# A minibinder against a DUF1493 family protein

A tryptophan in a loop, followed directly by a proline and a phenylalanine, marks this site on a DUF1493 family protein from Cytophagales. Acidic residues lie nearby. Every structure and effect described here is predicted; nothing comes from a binding measurement.

Target sequence: MTVHERQELKEMIEYEIGGQIPENPIFFDDLGIGGDDCIELMHRIAVKYGIEMTSYSPRHYHETEQEAVMWPFVKVDRPFKEFDFNHLIDVIDQKRWYEPNPSA

Starting binder, a helical protein of 93 residues: SQARKDAVVILSQFIKKAKKAKFSDEAISELEDLKKKAEKGIDPKEMALKGIEVMKRNLGLEGVTLDDIKRNAEETPVRNRIFREALIRILSQ

Modelled complex:
Amino acid sequence: MTVHERQELKEMIEYEIGGQIPENPIFFDDLGIGGDDCIELMHRIAVKYGIEMTSYSPRHYHETEQEAVMWPFVKVDRPFKEFDFNHLIDVIDQKRWYEPNPSA
Amino acid sequence: SQARKDAVVILSQFIKKAKKAKFSDEAISELEDLKKKAEKGIDPKEMALKGIEVMKRNLGLEGVTLDDIKRNAEETPVRNRIFREALIRILSQ
Repeated sequence: MTVHERQELKEMIEYEIGGQIPENPIFFDDLGIGGDDCIELMHRIAVKYGIEMTSYSPRHYHETEQEAVMWPFVKVDRPFKEFDFNHLIDVIDQKRWYEPNPSA
Repeated sequence: SQARKDAVVILSQFIKKAKKAKFSDEAISELEDLKKKAEKGIDPKEMALKGIEVMKRNLGLEGVTLDDIKRNAEETPVRNRIFREALIRILSQ
């Protein structure tokens, strides 16, 4: 992915969430979105870049819509995985989702 | 100020949650008015605390304390870090 293409991706994400993101954001903590908004963002990215998403499981990375509504007034009892902007770029370059390294 | 930024983040998230949960137009408007006051710097911590009370009332969770909320934000692995940190900072003052 070129420097121009990376900037275009960043601007697309900022448009979708309605705000600026840091240079290497953690999905989804640094984006300030949760629940179905995360599903929609990943769907738009997958369509734009032609990514095979068969191995992507949203429940690994973010809360459900119901959990998003009730948290933090009600506890969420399960852990979430993370991925960063560089992982997303590599997924786009490969045209398929793959899980990030658990210790990286 | 940091309190102003944190209160705006918190109230923006409360408005999003309220819309998803289909709170009445009156409850959503109350949250929006609190956000506008926080944006102007009018007692931003108090505006965020009032937002918490609006959410608790409309979710039927009047028994949930500020300490419960802070603990849930500190201990829960939920990945909305910007909102989580803003909430923890506001509640730690």

The three rings belong to the target's W71, P72 and F73. Each variant mutates the reference, meaning the best binder so far, and is compared with it.

1. P77I replaces a binder loop proline that only grazes the target's V76, R78 and F80. The sequence containing it is predicted to bind with about the same tightness, and the reference stands. Isoleucine just brushes the target's D29, so the position appears too peripheral to use a branched hydrophobic group.

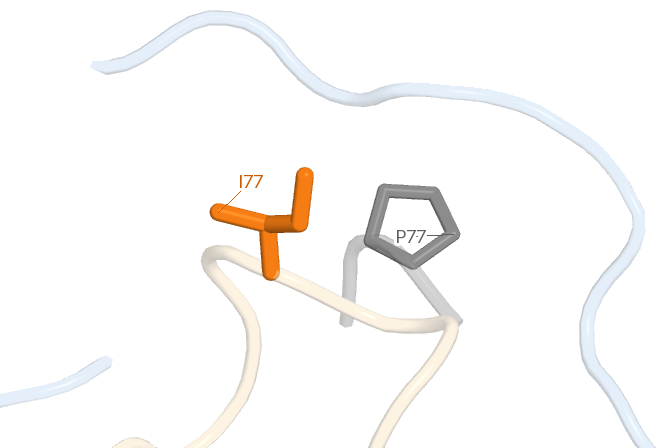
P77I with the old binder overlaid on the new pose, the old side chain gray and the new orange; target residues, blue elsewhere, are too distant to draw. Here and below, any dashes link polar atoms that lie close in one sampled model; the discussion ignores those that don't recur across predictions.

2. K17W and T76L come together. The binder's K17, in helix 1, hydrogen-bonds to the backbone of the target's A68 and W71 and rests against V69; its loop residue T76 hydrogen-bonds to W71 and packs against it. The binder bearing both is predicted to stick far worse and is dropped. No reliable pose emerges. Lost hydrogen bonds or added bulk could be responsible, and neither mutation can be blamed alone.

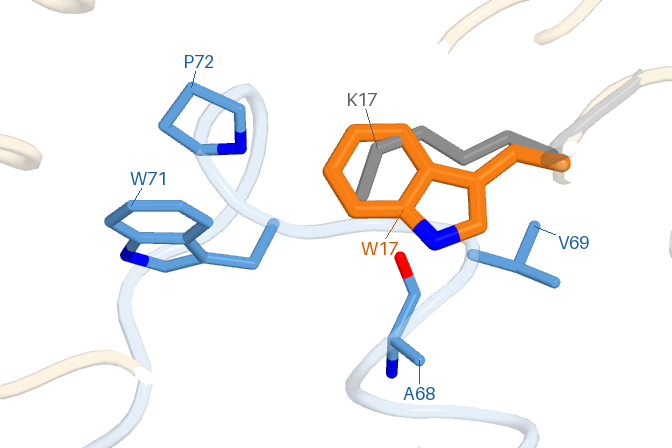
K17W, with the variant overlaid on the earlier pose, beside the target's A68, V69, W71 and P72.

3. P77F puts an aromatic ring in place of the proline that skirts the target's V76, R78 and F80. It is predicted to be neutral for binding and is not kept. Phenylalanine scarcely reaches the target's F80, and probably buries too little surface to matter.

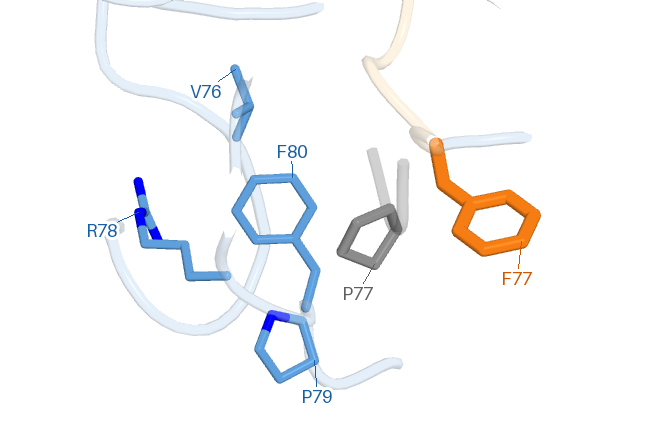
P77F beside the target's V76, R78, P79 and F80.

4. N72F alters a helix 4 asparagine that hydrogen-bonds to the backbone of the target's P72 and lies against P72 and K75. In the model it appears neutral, so asparagine stays. The ring loses the hydrogen bond but spreads across the target's P72, F73, V74 and K75. Broader packing may repay the lost polar contact.

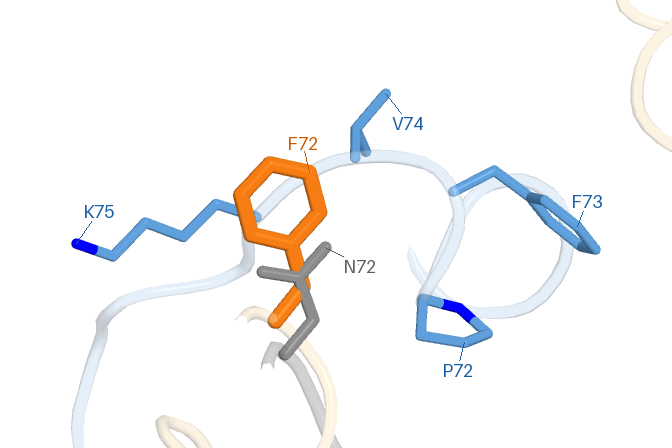
N72F with the target's P72, F73, V74 and K75.

5. K20R is paired with R84K. The binder's K20, in helix 1, forms salt bridges with the target's D37 and E65 and packs against E65 and V69; R84, in helix 5, leans on W71. The computed strength of binding persists, and neither mutation is adopted. R20 keeps the salt bridges but leaves V69, while K84 still meets W71. Both exchanges preserve a positive charge on a long chain, which may explain the tolerance.

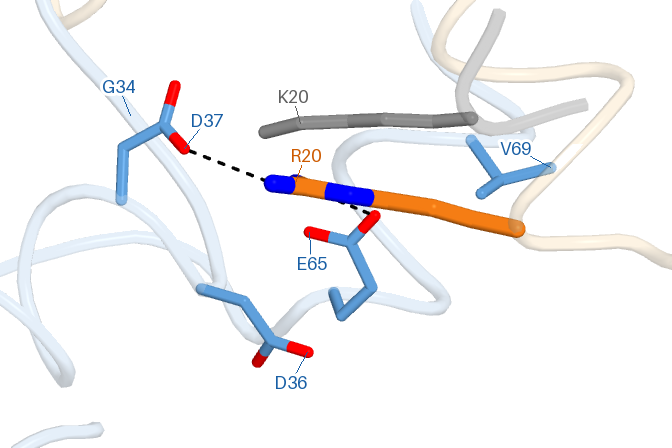
K20R with the target's G34, D36, D37, E65 and V69.

6. A3V enlarges a residue near the start of helix 1 that has no lasting contact with the target. This sequence is predicted to bind more tightly and becomes the reference. Valine also stays clear of the target, though the binder's L61 now meets the target's V74. That contact also appears with P77F, without benefit, so the contacts leave the gain unexplained.

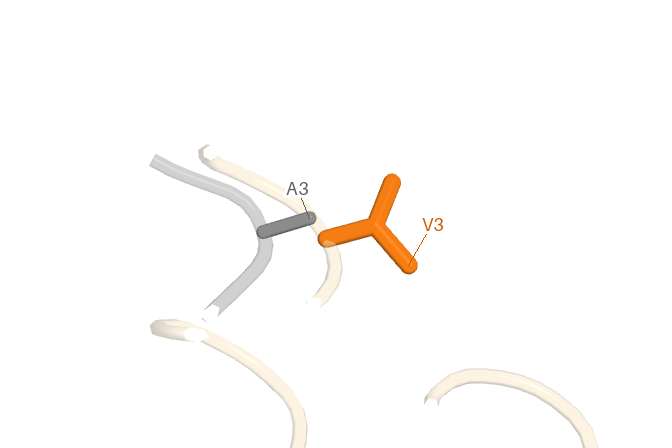
A3V, with no target residue near enough to draw.

7. K70L removes a charge from a helix 4 position with no steady target contact. The variant is expected to stick as well as the reference, which is retained. Leucine finds no partner either. The binder's R81 settles against the target's D29 and its L61 leaves V74, shifts that seem to matter little overall.

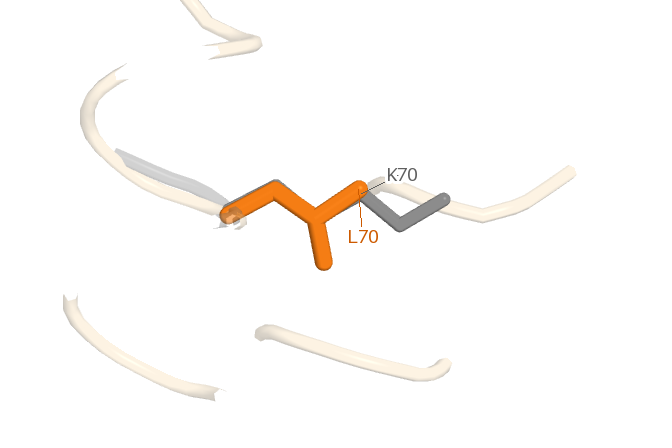
K70L, with no target residue within drawing range.

8. R84F and L87E change the helix 5 residues that rest on the target's W71 and P72, respectively. Together they are predicted to be detrimental to binding and are discarded. F84 and E87 still touch the same partners. A carboxylate probably suits the nonpolar proline ring poorly, and losing a positive charge near an acidic surface may also cost something; the pair does not separate these effects.

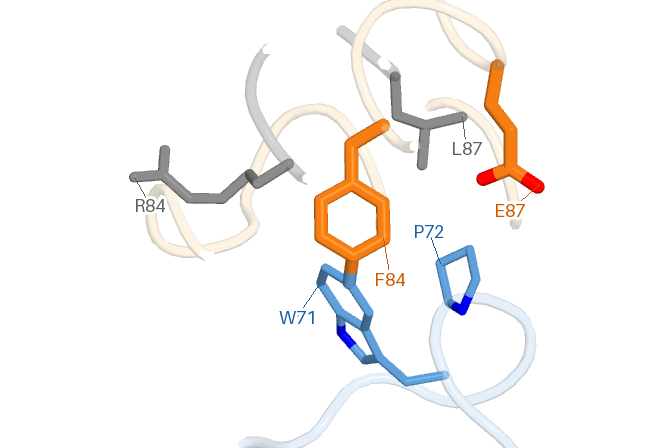
R84F and L87E against the target's W71 and P72.

9. K20I replaces the lysine that pairs with the target's D37 and E65, packs against E65 and V69, and in this reference hydrogen-bonds to the G34 backbone. The mutation appears neutral in the prediction and is not retained. Isoleucine keeps only the packing, while contacts shift elsewhere, the binder's A73 reaching W71 and its L61 leaving M70 and V74. The salt bridges may be worth little once the cost of shedding water is paid.

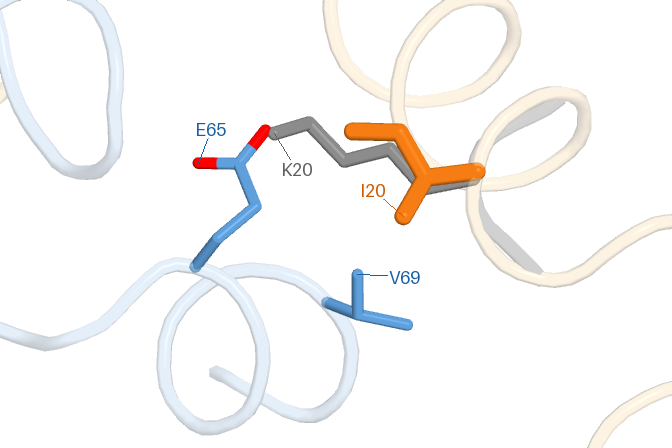
K20I, with the old binder overlaid on the new pose, beside the target's E65 and V69.

10. P77I returns alongside R81S. The proline lightly touches the target's V76, R78 and F80, and R81, in helix 5, has a backbone hydrogen bond with D29. Predicted binding strength holds level, and the reference is unchanged. I77 grazes D29 and S81 has no steady contact, but the binder's R79 gains a salt bridge to D29, perhaps compensating.

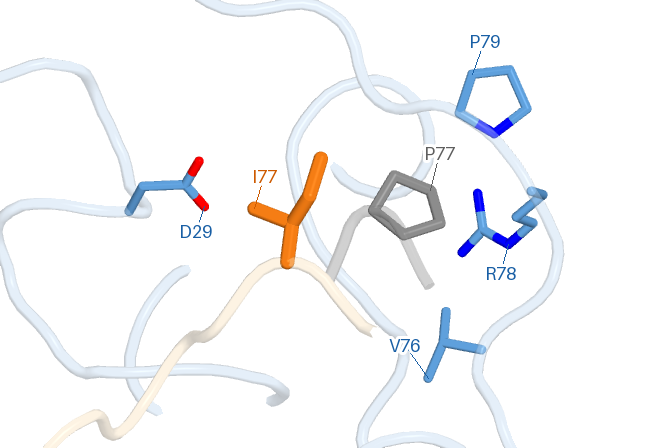
P77I with the target's D29, V76, R78 and P79.

11. P77R introduces a positive charge at the same lightly engaged proline. The sequence is predicted to bind about as tightly as before and is set aside. Arginine skims the target's D29 without forming a salt bridge, suggesting that an opposite charge nearby is not enough.

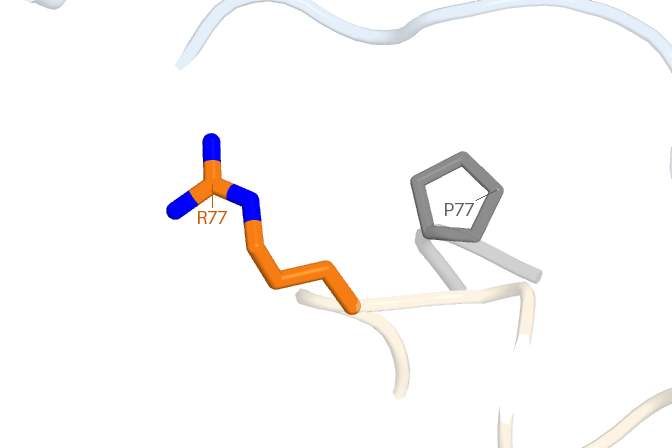
P77R with the old binder overlaid on the new pose and no target residue near enough to draw.

12. K37R, in helix 2, accompanies D43S, in a loop; neither original residue has a steady target contact. The binder bearing them is predicted to stick better, and both are carried forward. The new residues also stay off the interface. The binder's R81 gains packing on the target's D29, but it does so in neutral variants too. Removing a negative charge might help against this acidic target, although the contacts offer no explanation and neither mutation is isolated.

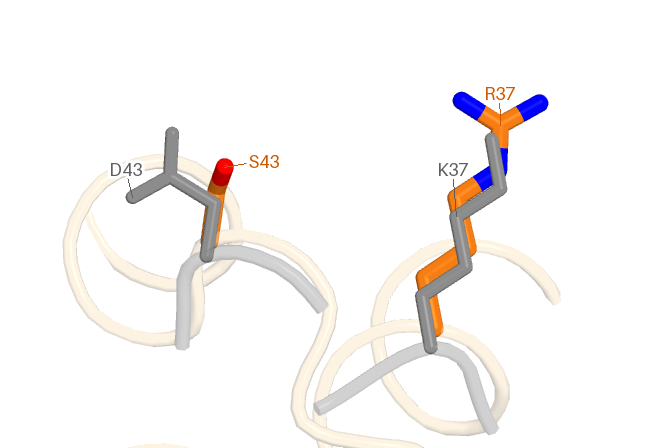
K37R and D43S, with no target residue close enough to show.

13. R79P replaces a binder loop arginine that packs against the target's F28, D29 and F80 and forms a salt bridge with E82. It is predicted to be strongly beneficial, giving a new reference. Proline gives up the salt bridge and keeps the same packing partners. Its compact ring suits aromatic neighbours, and its restricted backbone may hold the loop in the bound shape, reducing the freedom lost on binding.

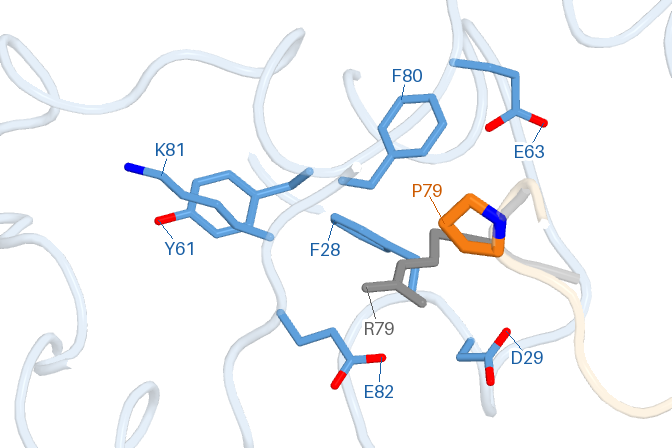
R79P among the target's F28, D29, Y61, E63, F80, K81 and E82.

14. F14S removes a helix 1 ring that lies against the target's F73. By computation it appears neutral, and phenylalanine stays. Serine makes no steady contact, but the binder's L61 now reaches F73. With several hydrophobic residues around that target ring, neighbours can plausibly cover for one loss.

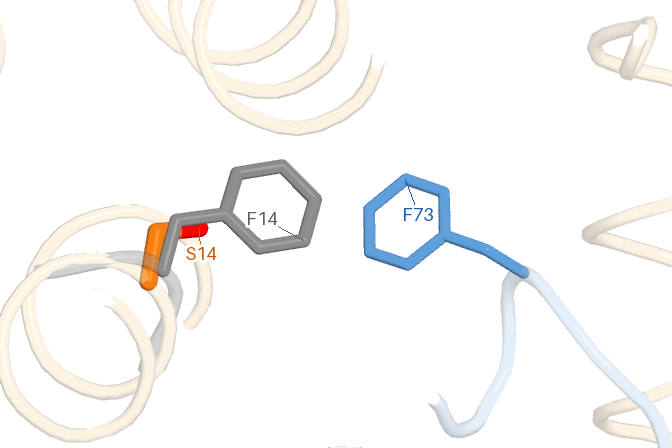
F14S beside the target's F73.

15. P77A trims the proline, which now brushes the target's W71 and F80. The modelled strength of binding persists, and the reference is kept. Alanine hardly touches F80; the binder's P79 gains contact with the target's H62, while its T76 loses a backbone hydrogen bond to W71. As with the larger replacements, position 77 seems to contribute little.

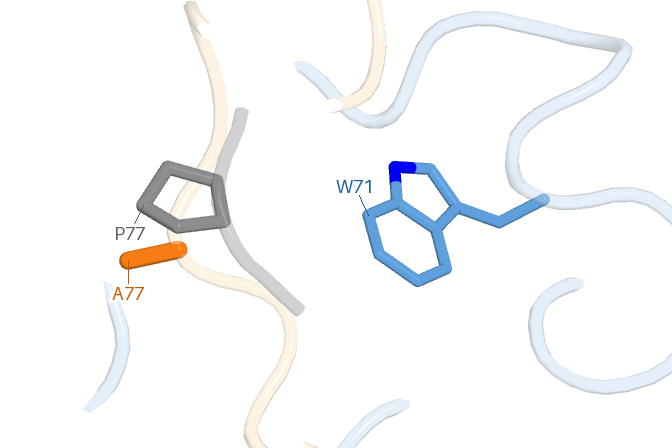
P77A near the target's W71.

16. R84M is combined with L87F. In this reference, the binder's R84 forms a salt bridge with the target's D29 as well as resting on W71, and L87 meets P72. The sequence is predicted to bind far more loosely and is rejected. M84 and F87 keep the ring contacts, and the binder's A73 reaches W71, but the salt bridge is gone. The missing charge, crowding by phenylalanine, or both could account for the loss.

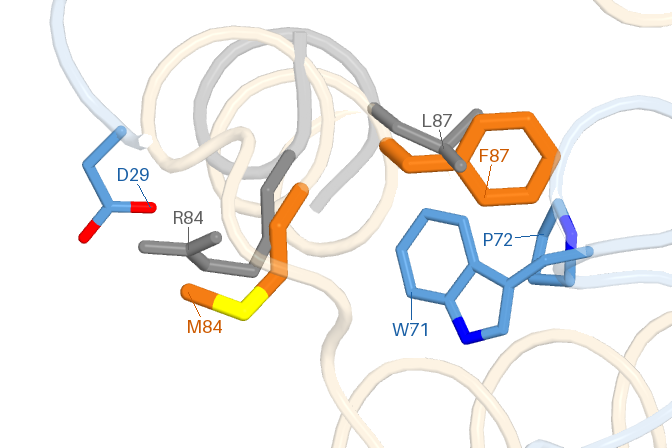
R84M and L87F with the target's D29, W71 and P72.

17. R81K shortens a residue that packs against the target's D29, makes backbone hydrogen bonds with it, and forms a salt bridge with D30. The variant is expected to stick as well as the reference, so arginine remains. Lysine preserves the D29 contacts and loses the D30 bridge, which therefore seems dispensable.

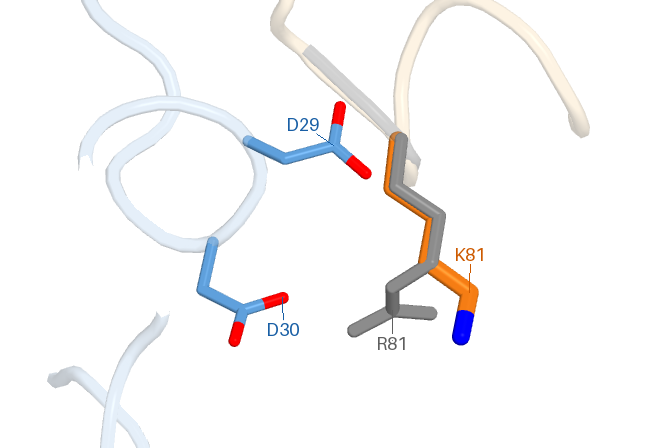
R81K with the target's D29 and D30.

The best design overall is variant 13, which carries A3V, K37R, D43S and R79P. It is predicted to bind far better than the starting binder, with a confidently modelled interface.

Final sequence: SQVRKDAVVILSQFIKKAKKAKFSDEAISELEDLKKRAEKGISPKEMALKGIEVMKRNLGLEGVTLDDIKRNAEETPVPNRIFREALIRILSQ

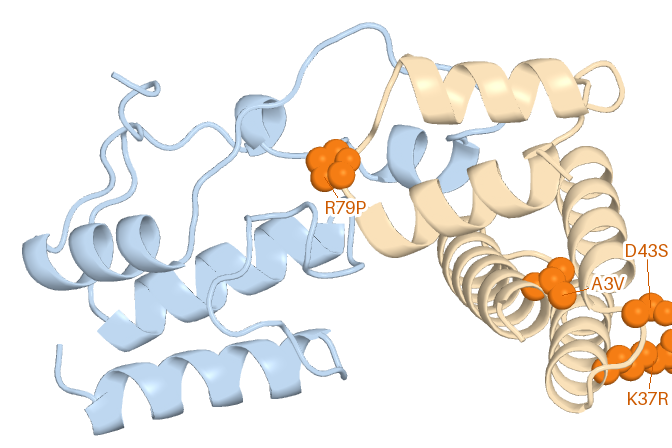
The final complex, with the target pale blue, the binder pale orange and the side chains that differ from the start as orange spheres.

The predictions favor a binder that encloses the target's W71, P72 and F73 with hydrophobic side chains, here including M55, L59, I69, F83 and L87, and meets the nearby backbone with hydrogen-bonding groups such as K17 and T76. They favor proline at binder position 79, against the target's F28, D29 and F80, and a long, positively charged residue at 84, by W71 and D29.

The combinations to avoid are bulky hydrophobic replacements at 17 and 76, and an uncharged residue at 84 with glutamate or phenylalanine at 87, though individual blame remains uncertain. Binder position 77 accepts varied side chains, and 14, 20, 72 and 81 tolerate the replacements tried. Salt bridges to the target's D30, D37, E65 and E82 appear optional: the predictions favor a close fit on its rings over simply adding charge pairs.